How does a small protein grip a surface that mixes greasy patches, exposed backbone and charged side chains? This site on bacterial pyridoxamine 5'-phosphate oxidase presents all three, and any polar group that a binder buries needs a partner to replace the water it loses.

Target sequence: MTQEQILQFINSNPACHLATVEGDQPRVRGMLAYRADSSGLIFHTGKAKALAKQILLNKHVEVCFNSPDTQIRVAGLAEIVEDLDLKKEIVEARPFMKPWIEKHGYDLFIVFRLTQCQAAVWTMATNFEPTRYQKIC

Starting minibinder, 77 residues: MKIDDKFKGTEYVVIENEDDPMVAFPSDDGTVLLMFYTMTDDGYVIMTLEEFKELVEELKEKGKYTIEVEKFEEALQ

All structures and binding outcomes here are computed, and none is measured. Each trial edits the binder and is compared with the template, the best design so far.

## Trial 1: I3M

Binder loop residue I3 rests against target P14. Is I3M enhancing, neutral or detrimental? Neutral, by prediction, so the template stands. Methionine also lies against P14, suggesting that either hydrophobic side chain serves, although binder D4 loses its salt bridge to target R94.

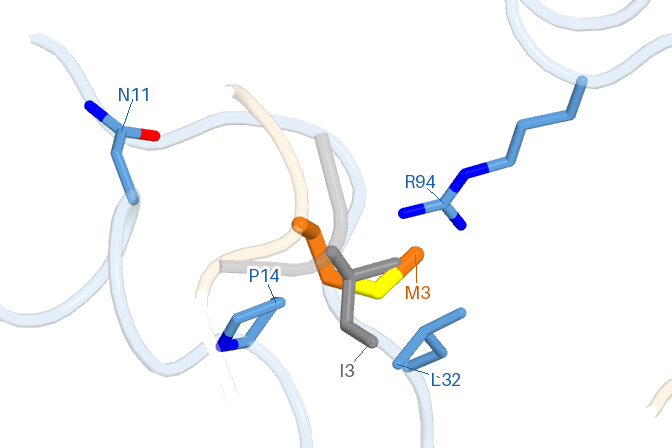
I3M, with the old side chain gray, the new one orange, and target N11, P14, L32 and R94 blue. In every panel, a dashed line is a polar contact in that particular model; the discussion ignores those that don't recur across predictions.

## Trial 2: D20Y and L33Y

In the binder's strands, D20 forms a salt bridge with target K49 and packs against and hydrogen-bonds to W100, while L33 grazes target A15. Do D20Y and L33Y raise, lower or preserve binding? They lower predicted binding sharply and are dropped. No reliable pose emerges. Lost charge pairing or crowding by the new rings could be responsible.

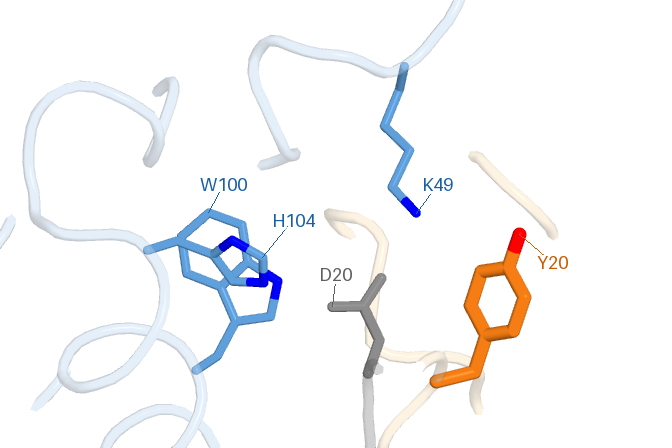
D20Y, laid onto the template's pose, near target K49, W100 and H104.

## Trial 3: M39K and Y44W

Binder loop residue M39 skims target A48 and K49. In the fourth strand, Y44 covers target A15, C16, H17 and G30 and hydrogen-bonds to H17. Are M39K and Y44W likely to hurt? No, they are predicted to help, and both enter the template.

K39 still only skims its neighbours, while W44 also reaches target M31 and hydrogen-bonds to the backbone of C16 and M31. Binder D42 gains a salt bridge to target K49 as binder D41 loses one to target R29. This trial alone cannot divide the credit.

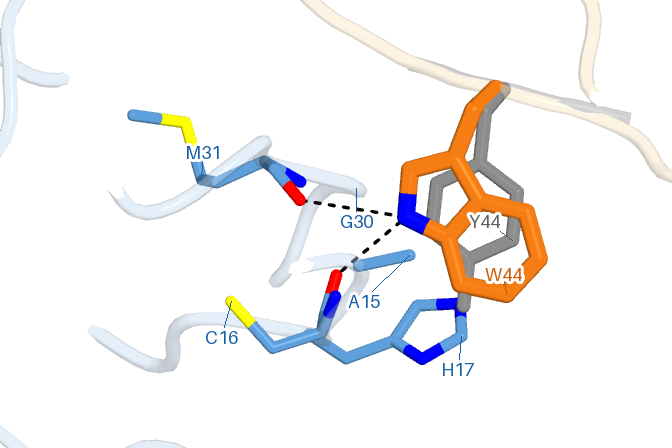
Y44W beside target A15, C16, H17, G30 and M31.

## Trial 4: T40D

Binder loop residue T40 shares a backbone hydrogen bond with target A50. What is the likely effect of T40D? No real change in predicted binding, so threonine stays. Aspartate keeps the bond, presumably because it needs only main-chain atoms.

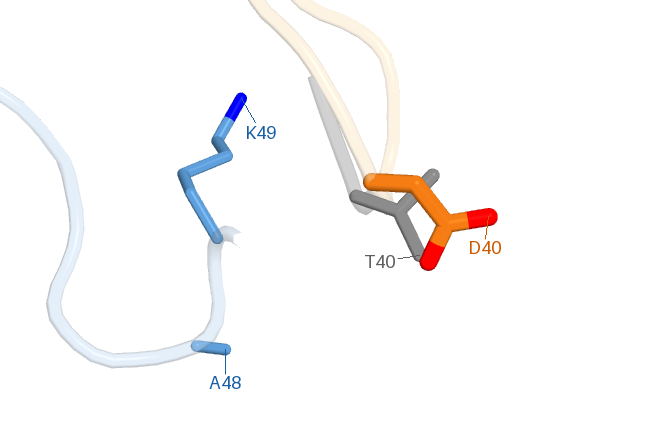
T40D near target A48 and K49.

## Trial 5: W44Y

Binder W44 bonds to the backbone of target C16 and M31. Would you keep the reversion W44Y or drop it? Either way: modelled binding holds, and the template retains tryptophan. Tyrosine recovers its original packing and its bond to target H17, so both rings seem to fit. This hints that M39K contributes to the earlier gain, though its contacts do not show how.

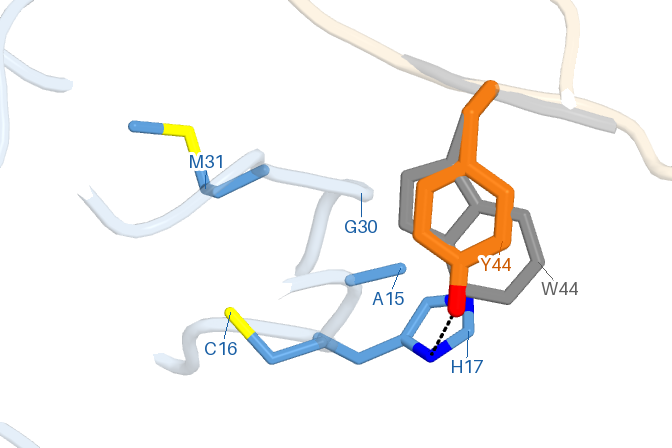
W44Y against target A15, C16, H17, G30 and M31.

## Trial 6: F25D

F25, in the binder's second strand, packs against target F96. How would you classify F25D? Detrimental to predicted affinity, so F25 stays. Aspartate makes no lasting contact, and a short, charged side chain is probably a poor partner for an aromatic ring.

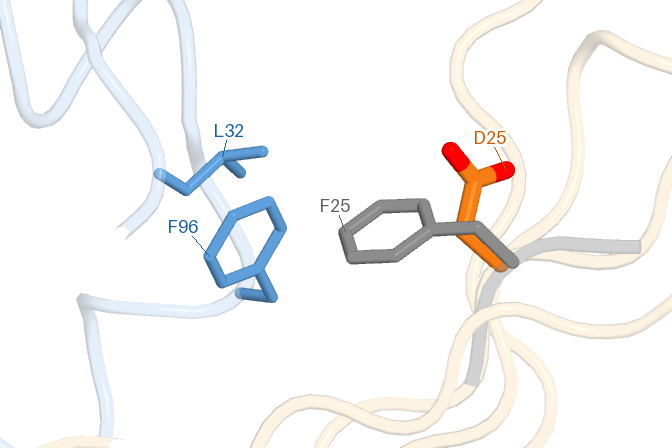
F25D near target L32 and F96.

## Trial 7: D5S, G9E and T10K

Binder loop residues D5, G9 and T10 have no stable hold on the target. Consider D5S, G9E and T10K: does binding rise, fall or hold? It rises in the prediction, and all three join the template.

S5 nestles against target S12 and P14, E9 forms a salt bridge with target R94, and K10 lies along target A93 and P95. Binder M1 and K2 also gain backbone hydrogen bonds to target R35, E89 and Y34. Broader engagement of this loop plausibly outweighs contacts lost elsewhere, but no single edit is isolated.

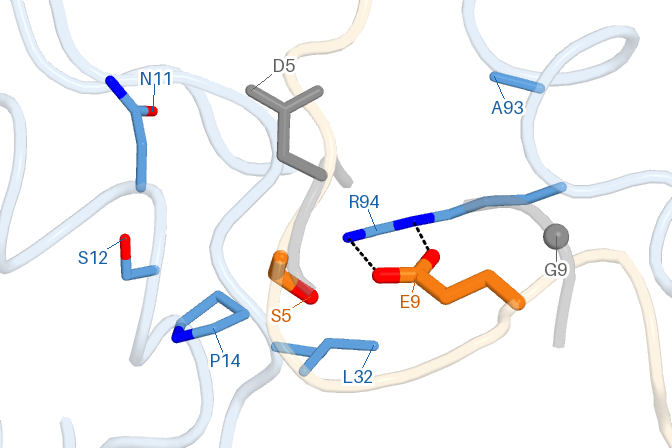
D5S and G9E among target S12, P14, A93 and R94.

## Trial 8: F7I and G43T

Binder loop residue F7 spans target P14, A15 and L32, while strand residue G43 brushes target G30. Would F7I and G43T harm the interaction? Yes, predicted binding weakens, and neither is kept. I7 reaches only P14, and T43 still just brushes G30. Reduced hydrophobic coverage is a plausible cause, though G43T may contribute.

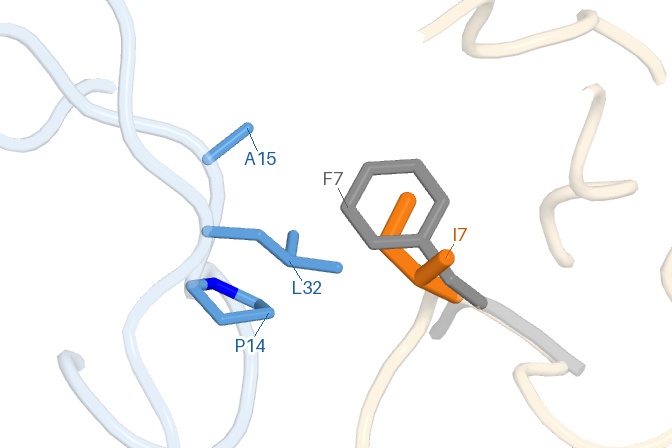
F7I beside target P14, A15 and L32.

## Trial 9: F7Q and V14Y

Binder F7 covers that same patch, and V14, in the first strand, grazes target F96. What should F7Q and V14Y do? A loss of binding is predicted, so the template stands. The pose shifts, with Q7 bonding backbone to backbone with target A93 and Y14 meeting target P99. Removing the F7 ring is again a suspect, but not a proven cause.

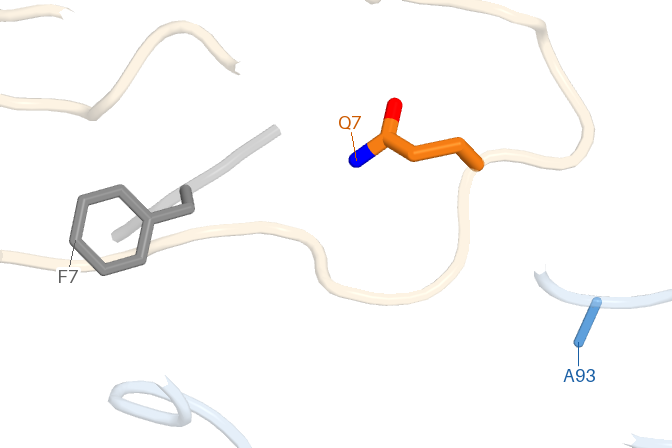
F7Q near target A93, with the old binder laid onto the new pose.

## Trial 10: K2S, K6P and W44Y

Binder K2 lies against target Y34 and A93, its backbone bonding to Y34. Binder K6 hydrogen-bonds to target S12 and N13, and W44 to target C16 and M31. Would you keep K2S, K6P and W44Y? Drop them; predicted binding suffers.

S2 bonds to target N11 and Y34, P6 rests on target P14, and Y44 keeps the packing without the hydrogen bonds. Since W44Y alone is neutral in trial 5, the loop edits look likelier causes. Proline stiffens the chain and cannot donate a hydrogen bond.

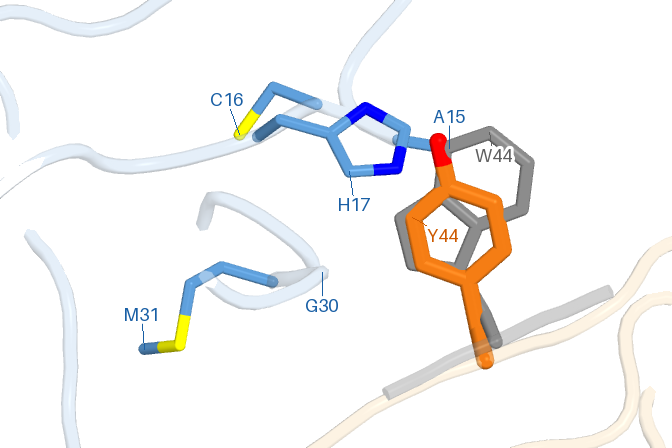
W44Y with target A15, C16, H17, G30 and M31.

## Trial 11: S5Q and D42S

Binder S5 sits against target S12 and P14, and D42, in the fourth strand, pairs with target K49. Are S5Q and D42S enhancing, neutral or detrimental? Detrimental in the model, and both are discarded. In a shifted pose, Q5 hydrogen-bonds to target N11 and R94, while S42 only skims target R29, G30 and M31. The missing salt bridge or the bulkier glutamine could explain the loss.

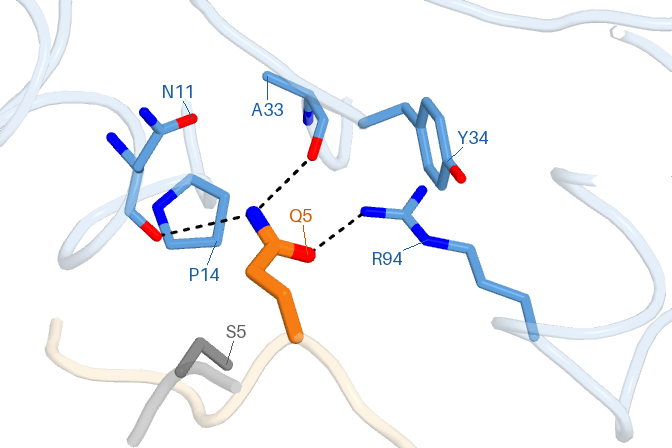
S5Q near target N11, P14 and R94, with the old binder laid onto the new pose.

## Trial 12: I3R, D4E and K6E

Binder I3 contacts target N11 and R35, D4 grazes target N11, and K6 bonds to target S12 and N13. Do I3R, D4E and K6E raise, lower or preserve binding? They lower it greatly in the prediction, leaving the template unchanged. R3 moves to target P68, E4 finds no partner, and E6 scarcely reaches S12. Together, the edits appear to dislodge the N-terminal loop.

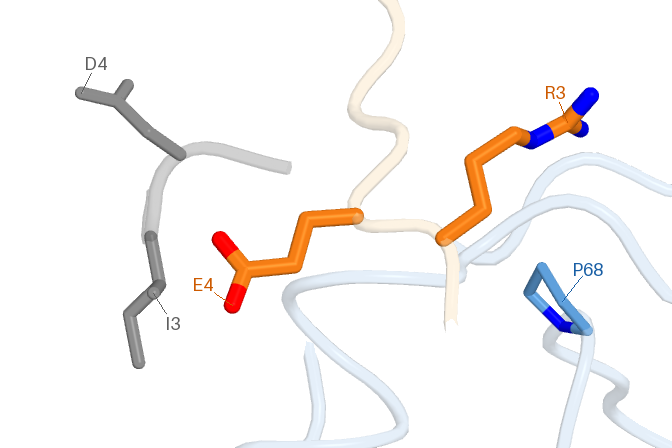
I3R and D4E with target P68, the old binder laid onto the new pose.

## Trial 13: K6A, F25W and D42T

Binder K6 bonds to target S12 and N13, F25 contacts target L32 and F96, and D42 pairs with target K49. Are K6A, F25W and D42T likely to hurt? Yes, the predicted loss is large, and none is kept. The pose shifts, A6 disengages and T42 makes only glancing contacts. W25 retains both neighbours, so the lost polar bonds seem likelier causes, though its bulk could matter.

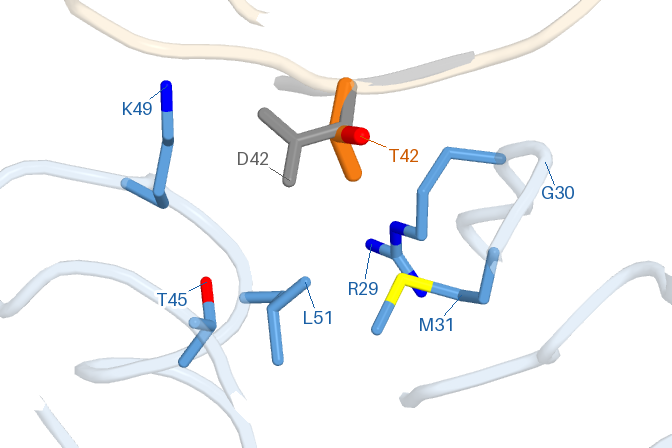
D42T among target R29, G30, M31, K49 and L51.

## Trial 14: E9F

Binder E9 forms a salt bridge with target R94. What is the likely effect of E9F? Predicted binding stays about the same, and E9 remains. F9 packs against target P14, L32 and R94, perhaps offsetting both the lost bridge and the backbone bonds lost at binder M1 and K2.

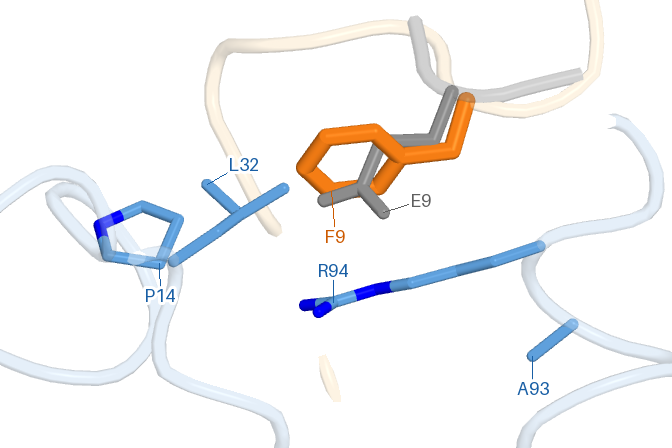
E9F beside target P14, L32, A93 and R94.

## Trial 15: V14R

Binder V14 makes only slight contact with target F96. Would you keep V14R or drop it? Keep it; computed binding improves, and this becomes the template. R14 packs against target P99 without forming a salt bridge, so its reach may matter more than its charge. Tyrosine also reaches P99 in trial 9, where F7Q could mask any benefit.

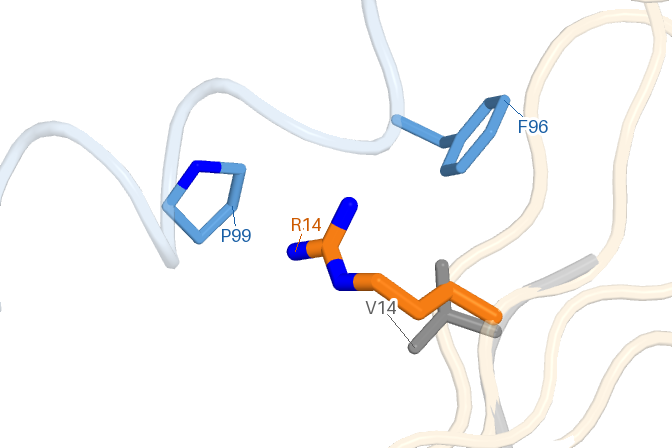
V14R near target F96 and P99.

## Trial 16: K2Y, K6Y and Y12V

Binder K2 contacts target Y34 and A93, K6 bonds to target S12 and N13, and first-strand Y12 covers target P95 and F96. How would you classify K2Y, K6Y and Y12V? Strongly detrimental by prediction, so all are dropped. The binder shifts, with Y2 against target Y34 and R35, Y6 against target P14, and V12 out of contact. Lost aromatic packing and lost hydrogen bonds may both contribute.

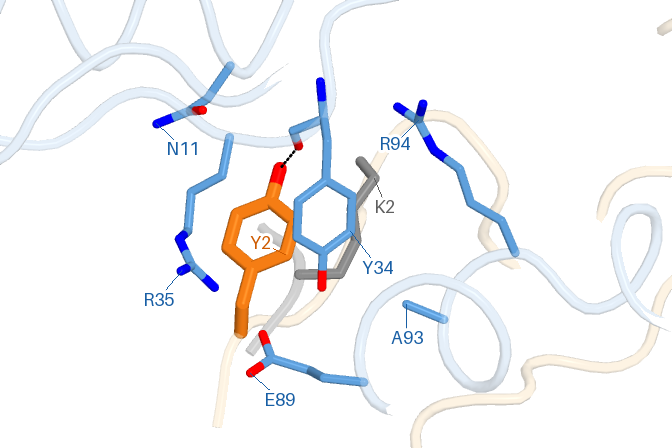
K2Y among target Y34, R35, E89, A93 and R94.

## Trial 17: K8N

Binder loop residue K8 has no lasting target contact. Does K8N raise, lower or preserve binding? It lowers predicted binding, so K8 stays. N8 is equally unengaged, and binder K10 even gains a hydrogen bond to the backbone of target E92. The contacts do not explain this result.

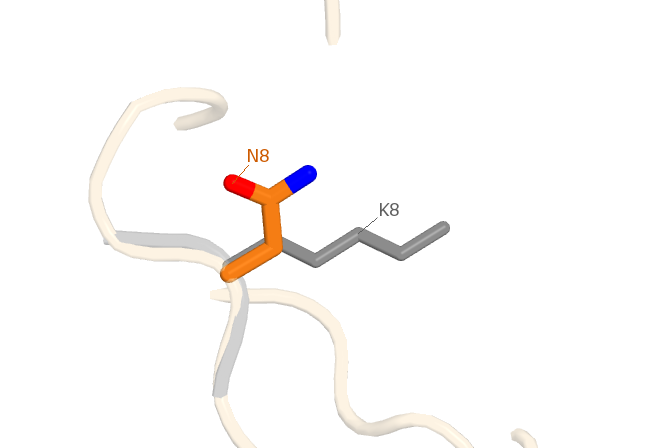
K8N, with no target residue close enough to draw.

## Trial 18: K2E and D42I

Binder K2 contacts target Y34 and A93 near the like-charged R94, while D42 pairs with target K49. Would K2E and D42I damage the interaction? Yes, predicted binding falls steeply, and the template stands. E2 loses contact instead of pairing with R94. I42 packs against target T45 and K49 but cannot form a salt bridge. Either loss could be responsible.

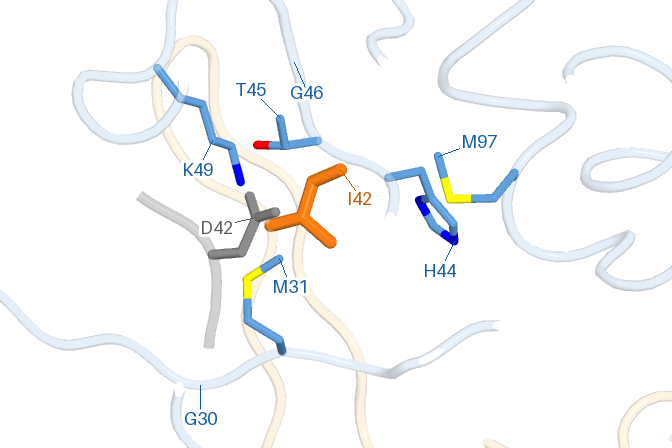
D42I among target G30, M31, T45 and K49.

## What this target wants

The best design carries D5S, G9E, T10K, V14R, M39K and Y44W. It has a confidently modelled interface and is predicted to bind far better than the start.

Final sequence: MKIDSKFKEKEYVRIENEDDPMVAFPSDDGTVLLMFYTKTDDGWVIMTLEEFKELVEELKEKGKYTIEVEKFEEALQ

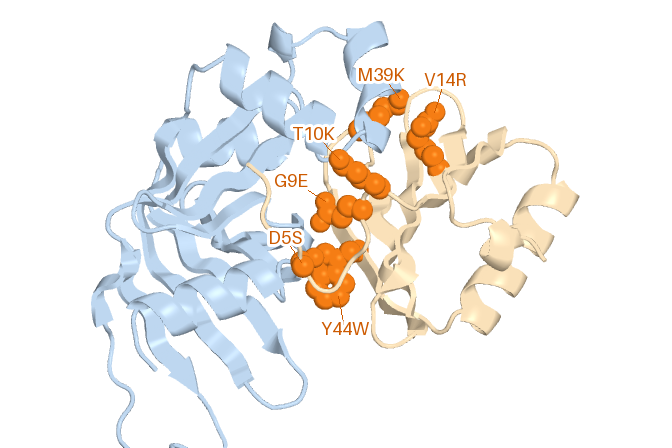
The whole final complex, with the target pale blue, the binder pale orange and the changed side chains as orange spheres.

The predictions favor broad hydrophobic coverage. Binder Y12, V23, F25 and Y37 gather around target F96, and a long side chain, arginine at binder position 14, extends the contact to target P99. Binder F7 covers target P14, A15 and L32, with binder L33 and M35 also meeting L32. At binder position 44, either tryptophan or tyrosine suits the target strands around H17 and G30.

Around these patches, the predictions favor polar anchors: binder D42 opposite target K49, binder K6 bonded to target S12 and N13, and backbone bonds from binder T38 and T40 to target K49 and A50. Binder S5, E9 and K10 help as a group, although position 9 also accepts phenylalanine, just as position 40 accepts aspartate.

Single edits argue against aspartate at binder position 25 and asparagine at position 8. Every variant that replaces binder K2, K6, F7 or D42 also loses predicted binding, as do those replacing Y12 or D20 and L33. Because those edits come in combinations, they support keeping these residues without establishing what each one contributes.